Engineer: The target is a DUF2007 domain-containing protein from Thermoplasmata: MVYAIFRIEPSNAAKINDVLKDELANRQSVLTRDAGSLGMDGNALYFKVEGSEQGVERAAEILKENGGGVKMPESEAAAINRKIIEEEENAADGMGMIFG

The starting antibody Fv, numbered sequentially along each chain, is: VH: DVQLQESGPSLVKPSQTLSLTCSVTGDSISDGFWSWIRKFPGNRLEYMGYVFDDGNPRYNPSLKSRISITRDTSKNQYYLDLNSVTTEDTATYYCANNQFDYWGQGTLVTVSA VL: DIVLTQSPATLSVTPGNSVSLSCRASQSIMGFIHWYQQKSHESPRLLIKYTDIRESGIPSRFSGSGSGTDFTLSINSVETEDFGMYFCQQNFVRNKTFGGGTKLEIK

The two are predicted to dock like this:
């Protein structure tokens, strides 16, 4: 199991749909968080794709080709992923959002 | 074509463990997310959780203390165990793939003394 | 949890007429919503994924729309095989939730 996190400018949010239409990429686990929900500055969206290597790579190819988002480098992706995991674990302890 | 099939008991007594099996054909459960959903009398659907290809499950928080979802990739099966059941756990139980475009036929489990 | 509220609970329609079914989310889900049909004694059937992407084999009279918190499933010229339950489901977070359903019945 692998993951990638993409930074998506809000004006490009609709370009995520090309990932969601793709038969390989749409079999992966996806989620989106805005910067505010992660305690970060700015208005960017963070799109996480998690699953098979082929499925995650397919999502990355689509977003690169359509210009929809920037794949985050490993260290930045790991920091954001930690925030997402912490948020999900806190919610599982009886507060907040359904995990996807 | 992918096919999923639930199997297990149709009647379980309160305080017992409800145990179900989902048998999958046409795809490998070693890849992707494999889920359990239930439908209560009155048409309320509840997502229960999933197991992923690394074997690590994720559960609906409302069930966290009672639920276990596991798999056996050599049999291409995954399992639901729900502990300490009450009559409120009476429902039709479905297994489904990640996109929920393939569902099992469903199995009614009644919890009754 | 993200609560999905479907309305109306029951919708009576004469075949040939068009209907719209509503699903409202308790917070923005950015179009990560799916629609299912379930007829008596059958498993749910995926109709629409991600707001407006029709699943393969689903008739074009079914369409989806909406954004943010407000979503609609539209059925143009309802046919007799369309009667049954309709559910929305969010896929925005890992712990997915379903709406309470709308029953579509013959008038």
């Amino acid at each position: 199991m692998v993951y990638a996190i993409f930074r998506i400018e809000p004006s490009n949010a609709a370009k995520i749909n090309d990932v969601l239409k793709d038969e390989l990429a749409n079999r992966q686990s996806v989620l989106t968080r805005d910067a505010g929900s992660l305690g970060m500055d700015g208005n960017a969206l963070y799109f996480k794709v998690e699953g098979s290597e082929q499925g995650v790579e397919r999502a990355a190819e689509i977003l690169k080709e359509n210009g929809g988002g920037v794949k985050m480098p490993e260290s930045e992706a790991a920091a954001i992923n930690r925030k997402i995991i912490e948020e999900e674990e806190n919610a599982a302890d009886g507060m907040g959002m359904i995990f996807g | 074509d992918v096919q999923l099939q639930e199997s297990g008991p149709s009647l379980v007594k309160p305080s017992q463990t409800l145990s179900l099996t989902c048998s999958v054909t046409g795809d490998s459960i070693s890849d992707g997310f494999w889920s359990w959903i239930r439908k209560f009398p009155g048409n309320r659907l509840e997502y229960m959780g999933y197991v992923f290809d690394d074997g690590n499950p994720r559960y609906n928080p409302s069930l966290k203390s009672r639920i276990s979802i596991t798999r056996d990739t050599s049999k291409n099966q995954y399992y639901l165990d729900l502990n300490s059941v009450t009559t409120e756990d009476t429902a039709t139980y479905y297994c489904a793939n990640n996109q929920f475009d393939y569902w099992g036929q469903g199995t009614l489990v009644t919890v009754s003394a | 949890d993200i609560v999905l509220t479907q309305s109306p609970a029951t919708l009576s329609v004469t075949p040939g007429n068009s209907v719209s079914l509503s699903c409202r989310a308790s917070q923005s889900i950015m179009g990560f919503i799916h629609w299912y049909q379930q007829k008596s004694h059958e498993s749910p059937r995926l109709l629409i994924k991600y707001t407006d992407i029709r699943e393969s084999g689903i008739p074009s009279r079914f369409s989806g729309s909406g954004s943010g918190t407000d979503f609609t499933l539209s059925i143009n010229s309802v046919e007799t095989e369309d009667f049954g339950m309709y559910f929305c489901q969010q896929n925005f977070v890992r712990n997915k939730t379903f709406g309470g359903g709308t029953k579509l019945e013959i008038k």

Where does it sit?

Analyst: Across a strand around target Ser29 and Thr32, and on nearby helices. Light-chain hydrophobic residues cover target Leu20 and Thr32, the heavy chain meets Asn26 and Arg27, and light CDR3 reaches Glu50 and Glu88. All structures and outcomes here are computed, not measured.

Engineer: The first round is light Arg94Leu. This CDR3 arginine forms salt bridges with target Glu50 and Glu88, near Lys48. Is that a predicted gain, loss or neutral change?

Analyst: A loss, with no reliable pose. This starting arrangement may depend on those salt bridges, which leucine cannot make.

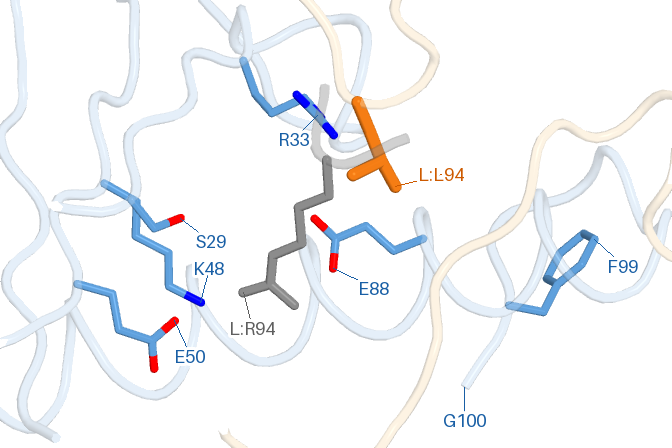
Light Arg94Leu near target Lys48, Glu50 and Glu88, with the old side chain gray, the new one orange and target residues blue. The close-ups each come from a single predicted structure, whose polar contacts are dashed; only those that persist from model to model count as bonds in the text.

Engineer: Light Tyr50Leu replaces a CDR2 ring resting on target Leu20. Do you estimate that it strengthens, weakens or preserves binding?

Analyst: Weakens, by this estimate, and the placement becomes uncertain. Leucine is hydrophobic too, but perhaps lacks the ring's reach and breadth.

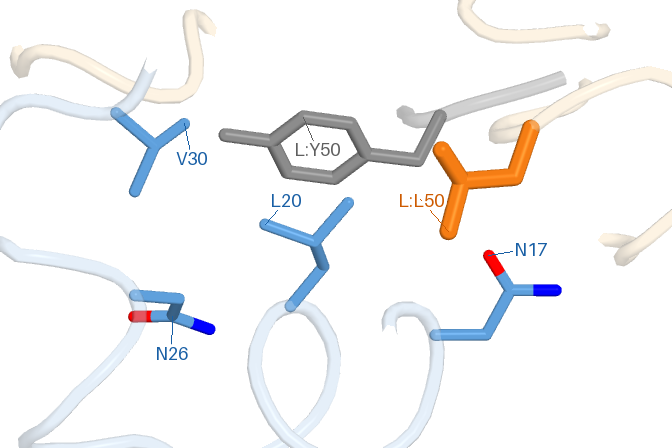
Light Tyr50Leu near target Leu20 and Val30.

Engineer: Next is heavy Asn98Tyr/light Ile53Gly/light Arg94Thr. Asn98 hydrogen-bonds to target Arg27's backbone, Ile53 touches Lys21, and Arg94 has its salt bridges. Is this variant predicted to bind less well than the template, our best design so far?

Analyst: Yes, weaker binding is predicted, with no dependable pose. Each replacement alters a contacting residue, so none can be blamed alone.

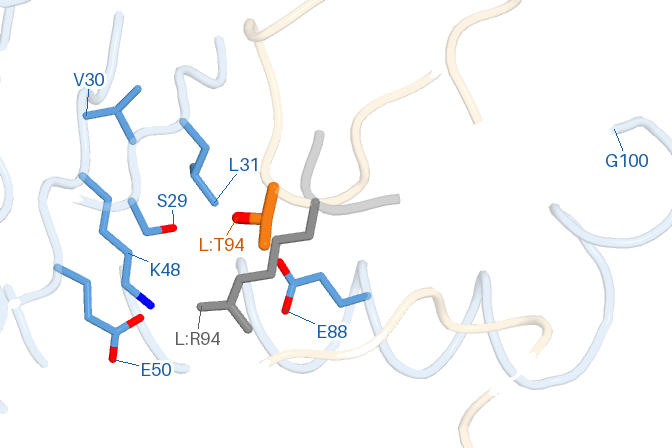
Light Arg94Thr near target Lys48, Glu50 and Glu88.

Engineer: Heavy Gln99, in CDR3, hydrogen-bonds to target Asn26's backbone and lies against Asn26 and Arg27. How would you label the prediction for heavy Gln99Tyr?

Analyst: Loss. No convincing complex emerges; a rigid ring probably cannot reproduce the flexible amide's hydrogen bond.

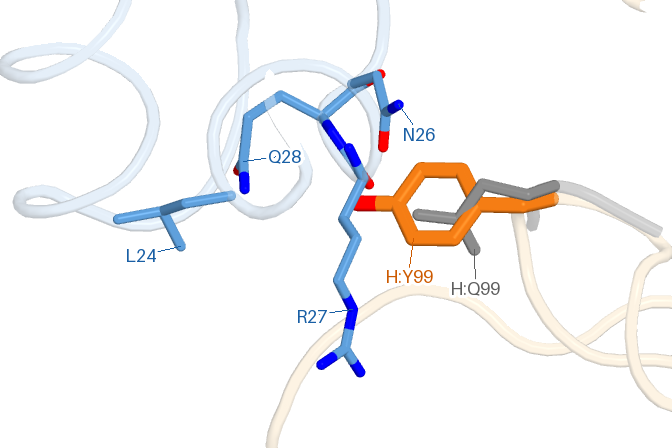
Heavy Gln99Tyr, overlaid on the template's pose, near target Asn26 and Arg27.

Engineer: What is your estimate for heavy Asp27Thr/heavy Phe52Gly/light Phe32Leu? Asp27 pairs with target Arg27, Phe52 covers Met1 and Gly51, and Phe32 covers Leu20 and Thr32.

Analyst: Weaker predicted binding and an unresolved pose. Losing the charge or either ring could be responsible.

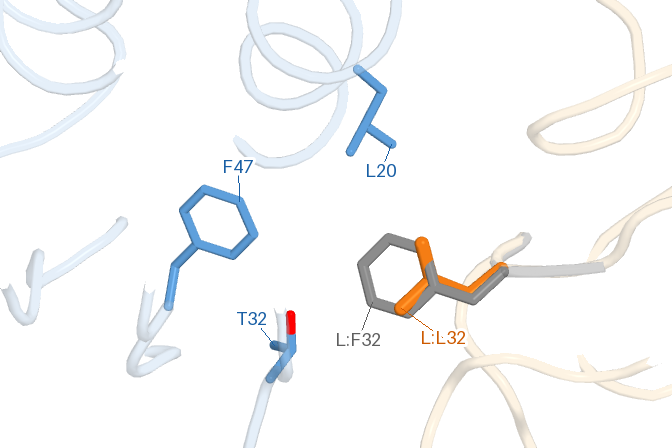
Light Phe32Leu, overlaid on the template's pose, near target Leu20, Thr32 and Phe47.

Engineer: Light Lys96, in CDR3, has no consistent target contact. Should we expect light Lys96Val to bind less well?

Analyst: Yes, that is the prediction, and the pose is unreliable. The contacts don't explain it, though lysine might support the loop's shape.

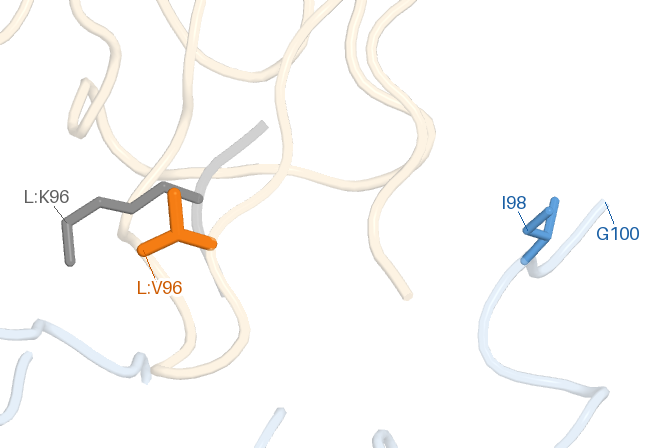
Light Lys96Val near target Ile98 and Gly100.

Engineer: Heavy Asp27Trp/light Tyr50Leu/light Arg94Trp changes the partners of target Arg27, Leu20 and the two glutamates. Predicted gain, loss or neutral?

Analyst: Loss, without a trustworthy pose. Tyr50Leu is already unfavorable alone, so this says little about either tryptophan. The starting design remains the template.

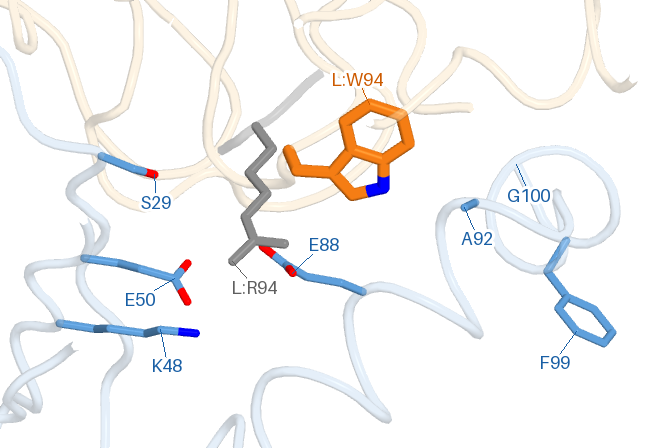
Light Arg94Trp near target Lys48, Glu50 and Glu88.

Engineer: Consider heavy Asn98His/light Phe32Tyr/light Val93Leu. Asn98 bonds to target Arg27's backbone, Phe32 covers Leu20 and Thr32, and Val93 grazes Arg33. Does estimated binding strengthen, weaken or hold?

Analyst: It strengthens greatly, by this estimate, and this becomes the template. The pose shifts. Light Tyr32 lies along target Val30, Leu31 and Thr32, hydrogen-bonding to Thr32's backbone and side chain. Heavy His98 meets Ser29, while light Leu93 only brushes Arg33 and Ala91. Tyrosine's hydroxyl plausibly suits the strand's exposed polar groups, but the three replacements share the credit.

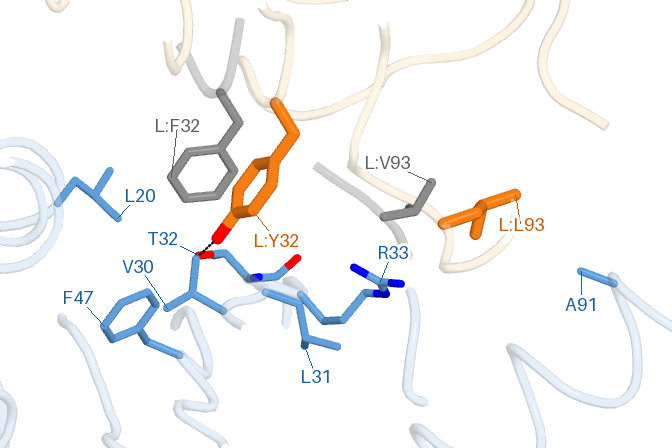
Light Phe32Tyr/light Val93Leu near target Val30, Leu31, Thr32, Arg33 and Ala91.

Engineer: Light Tyr32Ile replaces that CDR1 tyrosine on target Val30 through Thr32. Is it expected to bind less well than the template?

Analyst: Yes, far weaker binding is predicted, with no settled pose. Isoleucine offers neither ring nor hydroxyl, and either may matter.

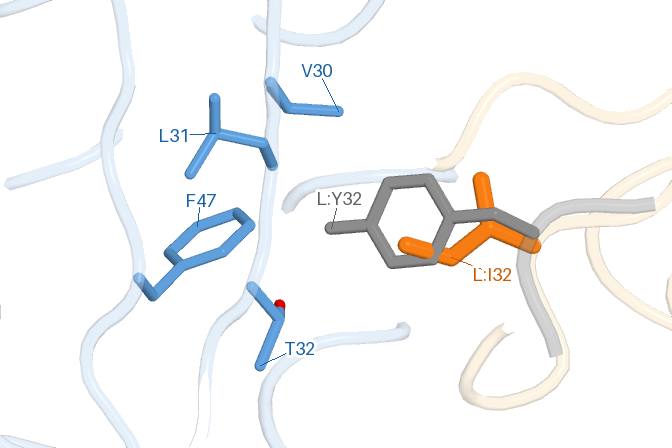
Light Tyr32Ile, overlaid on the template's pose, near target Val30, Leu31 and Thr32.

Engineer: Light Phe92, in CDR3, now rests on target Arg33 and bonds to it through its own backbone. What predicted label does light Phe92Tyr get?

Analyst: Gain, and it is carried forward. Tyrosine keeps those contacts; light Arg94 gains a backbone hydrogen bond to target Glu88, while light Met30 leaves Thr32. The hydroxyl may suit these polar surroundings, though the direct contacts don't explain the gain.

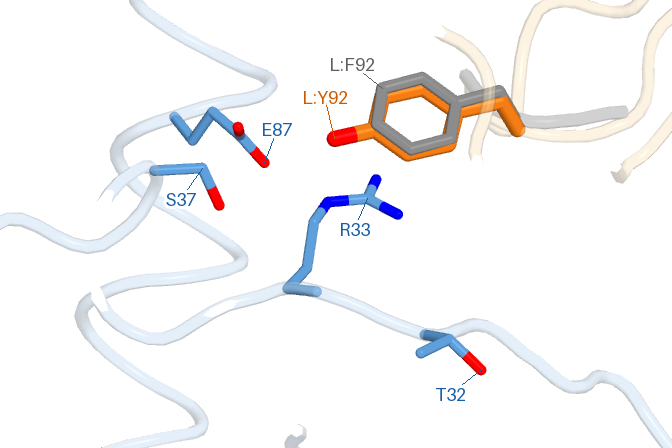
Light Phe92Tyr near target Arg33 and Glu87.

Engineer: Light Ile53, in CDR2, now touches target Asn17 and Lys21. Your best estimate for light Ile53Val?

Analyst: It weakens binding sharply, by this estimate. Valine keeps no consistent contact. Being one carbon shorter, it apparently cannot reach that helix.

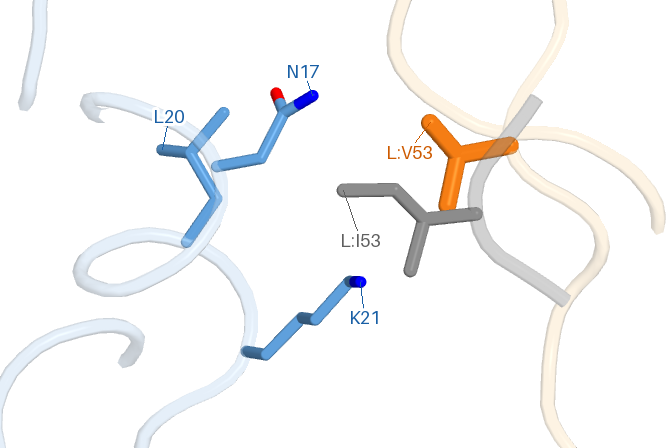
Light Ile53Val near target Asn17, Leu20 and Lys21.

Engineer: Heavy Phe33, in CDR1, contacts target Met1, Gln28, Ser29 and Gly51. Is heavy Phe33Trp expected to bind less well?

Analyst: Yes, weaker binding is predicted. Tryptophan keeps Ser29 and Gly51 and reaches Glu50, but gives up Met1 and Gln28. Heavy Asp53 picks up Met1, while heavy Phe52 loses Gly51. The larger ring probably disturbs its neighbors' fit.

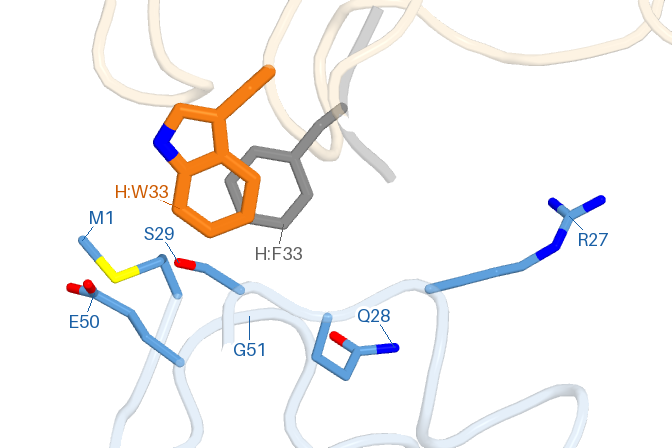
Heavy Phe33Trp near target Met1, Gln28, Ser29, Glu50 and Gly51.

Engineer: Light Arg94Leu returns on the current template. Here arginine pairs with target Glu50, sits near Lys48, and meets Glu88 through packing and a backbone hydrogen bond. Predicted gain, loss or neutral?

Analyst: Gain, making a new template. Leucine keeps those Glu88 contacts. Light Asn95 adds a backbone bond to Glu88, heavy Asp54 bonds to Met1's backbone, and heavy Pro61 meets Ala92, though light Ile53 loses Asn17. Unlike in the first round, arginine has no Glu88 salt bridge to lose, so relieving repulsion from Lys48 may now outweigh giving up Glu50.

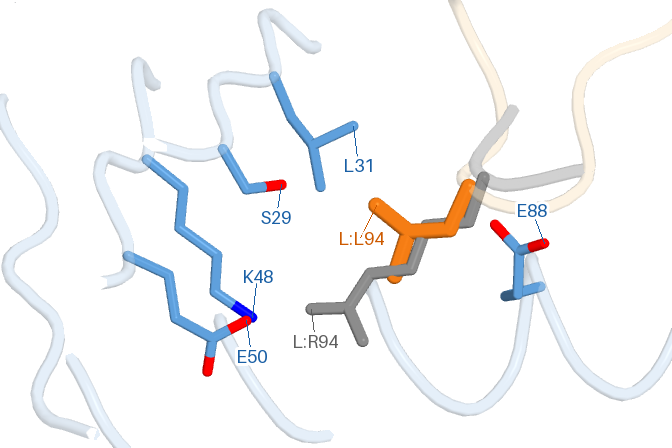
Light Arg94Leu near target Lys48, Glu50 and Glu88.

Engineer: Light Tyr92 now lies against target Arg33 and Glu87 and hydrogen-bonds to both. Would you estimate that light Tyr92Asn strengthens, weakens or preserves binding?

Analyst: Weakens it greatly, by this estimate. Asparagine keeps the backbone bond to Arg33 and finds Thr32's backbone, but loses Glu87 and the ring's packing. The pose shifts, and light Tyr32 loses its bond to Thr32's backbone. A short amide seems unable to span Arg33 and Glu87.

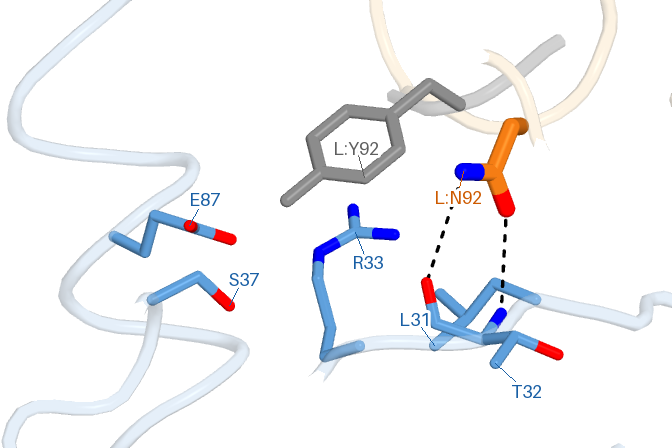
Light Tyr92Asn near target Thr32, Arg33 and Glu87.

Engineer: Next is heavy Asp31Gly/light Lys49Ala/light Tyr92Arg. Asp31 skims target Leu24, Arg27 and Ser52, Lys49 skims Leu20, and Tyr92 spans Arg33 and Glu87. Is this variant predicted to bind less well than the template?

Analyst: Yes, weaker binding is predicted. Gly31 grazes target Gln28 and Ser52, and Ala49 has no lasting contact. Arg92 forms a salt bridge with Glu87 but places its positive charge against Arg33. That repulsion may contribute, although it isn't isolated here.

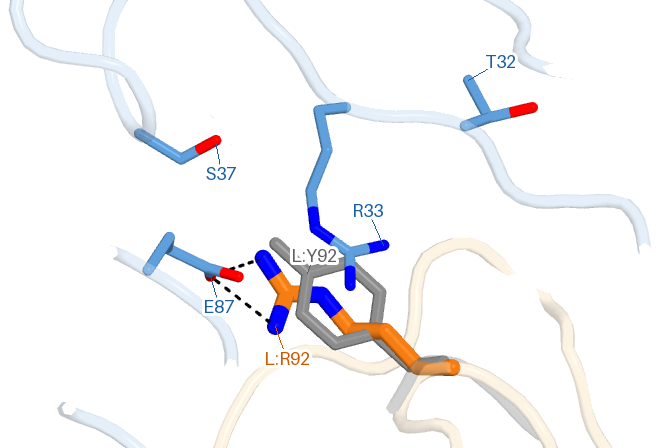
Light Tyr92Arg near target Arg33 and Glu87.

Engineer: Heavy His98, in CDR3, rests on target Ser29. How do you label heavy His98Phe?

Analyst: Neutral in the prediction, so histidine stays. Phenylalanine touches Gln28 as well as Ser29, and heavy Asp31 meets Ser52. Either ring seems adequate, suggesting histidine's polarity is dispensable.

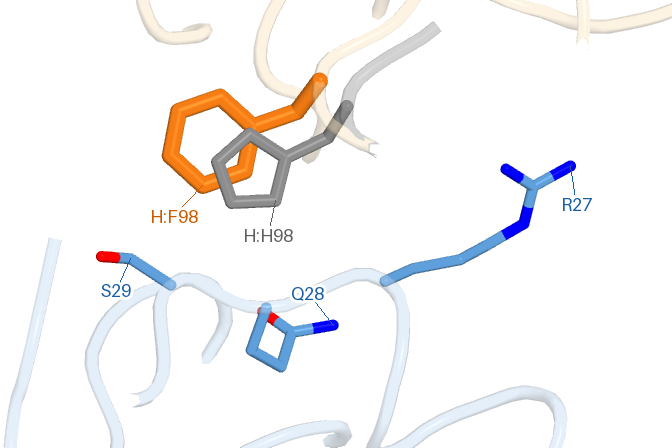
Heavy His98Phe near target Gln28 and Ser29.

Engineer: Heavy Arg58, in CDR2, forms a salt bridge with target Glu88. What is your estimate for heavy Arg58Phe?

Analyst: It strengthens binding, by this estimate, and is kept. Phenylalanine makes only glancing contact with Glu88, so the contacts don't explain the gain. The salt bridge may poorly repay the cost of stripping water from its charges.

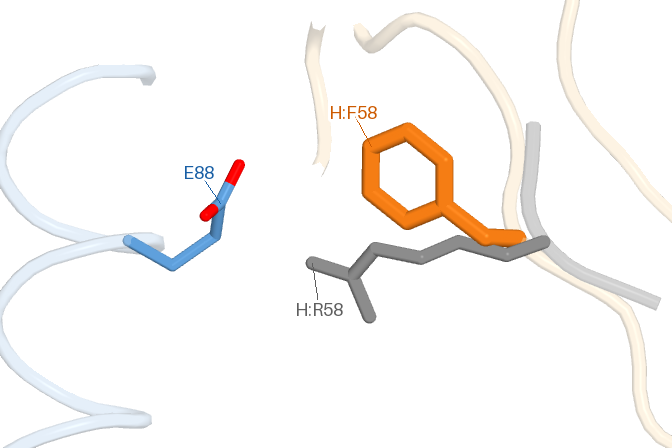
Heavy Arg58Phe near target Glu88.

Engineer: Which design comes out best overall?

Analyst: The one carrying heavy Arg58Phe/heavy Asn98His/light Phe32Tyr/light Phe92Tyr/light Val93Leu/light Arg94Leu. It has a confidently modelled interface and is predicted to bind far better than the start: VH: DVQLQESGPSLVKPSQTLSLTCSVTGDSISDGFWSWIRKFPGNRLEYMGYVFDDGNPFYNPSLKSRISITRDTSKNQYYLDLNSVTTEDTATYYCANHQFDYWGQGTLVTVSA VL: DIVLTQSPATLSVTPGNSVSLSCRASQSIMGYIHWYQQKSHESPRLLIKYTDIRESGIPSRFSGSGSGTDFTLSINSVETEDFGMYFCQQNYLLNKTFGGGTKLEIK

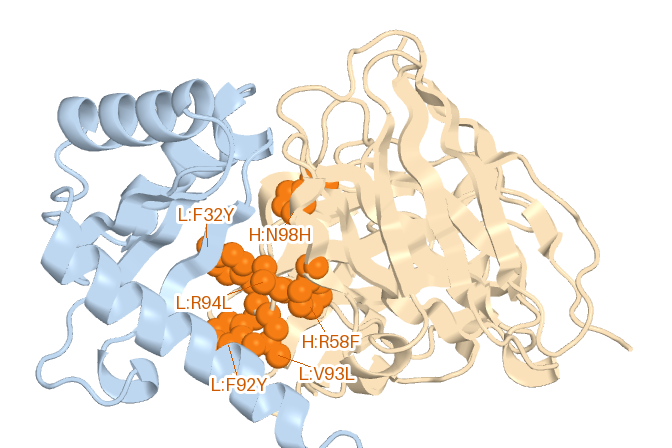
The final complex, with the target pale blue, the binder pale orange and side chains that differ from the start as orange spheres.

Engineer: What does this target want from a binder?

Analyst: The predictions favor tyrosines that both pack and hydrogen-bond: light Tyr32 along target Val30 through Thr32, and light Tyr92 across Arg33 and Glu87. The helix bearing target Leu20 and Lys21 favors the reach of light Tyr50 and Ile53. On the heavy chain, they favor Phe33 by target Met1 and Ser29, Gln99 bonding to Asn26's backbone, and histidine or phenylalanine at 98. Heavy Asp27 and Phe52 keep their contacts, but neither is changed alone.

Around target Glu88, the later pose favors light CDR3 backbone hydrogen bonds, with hydrophobic light Leu94 and heavy Phe58 in place of arginines, although that leucine is unfavorable in the starting design. The predictions argue against shrinking light 32, 50, 53 or 92, against bulkier rings at heavy 33 or 99, and against valine at light 96, even though the lysine there has no consistent target contact.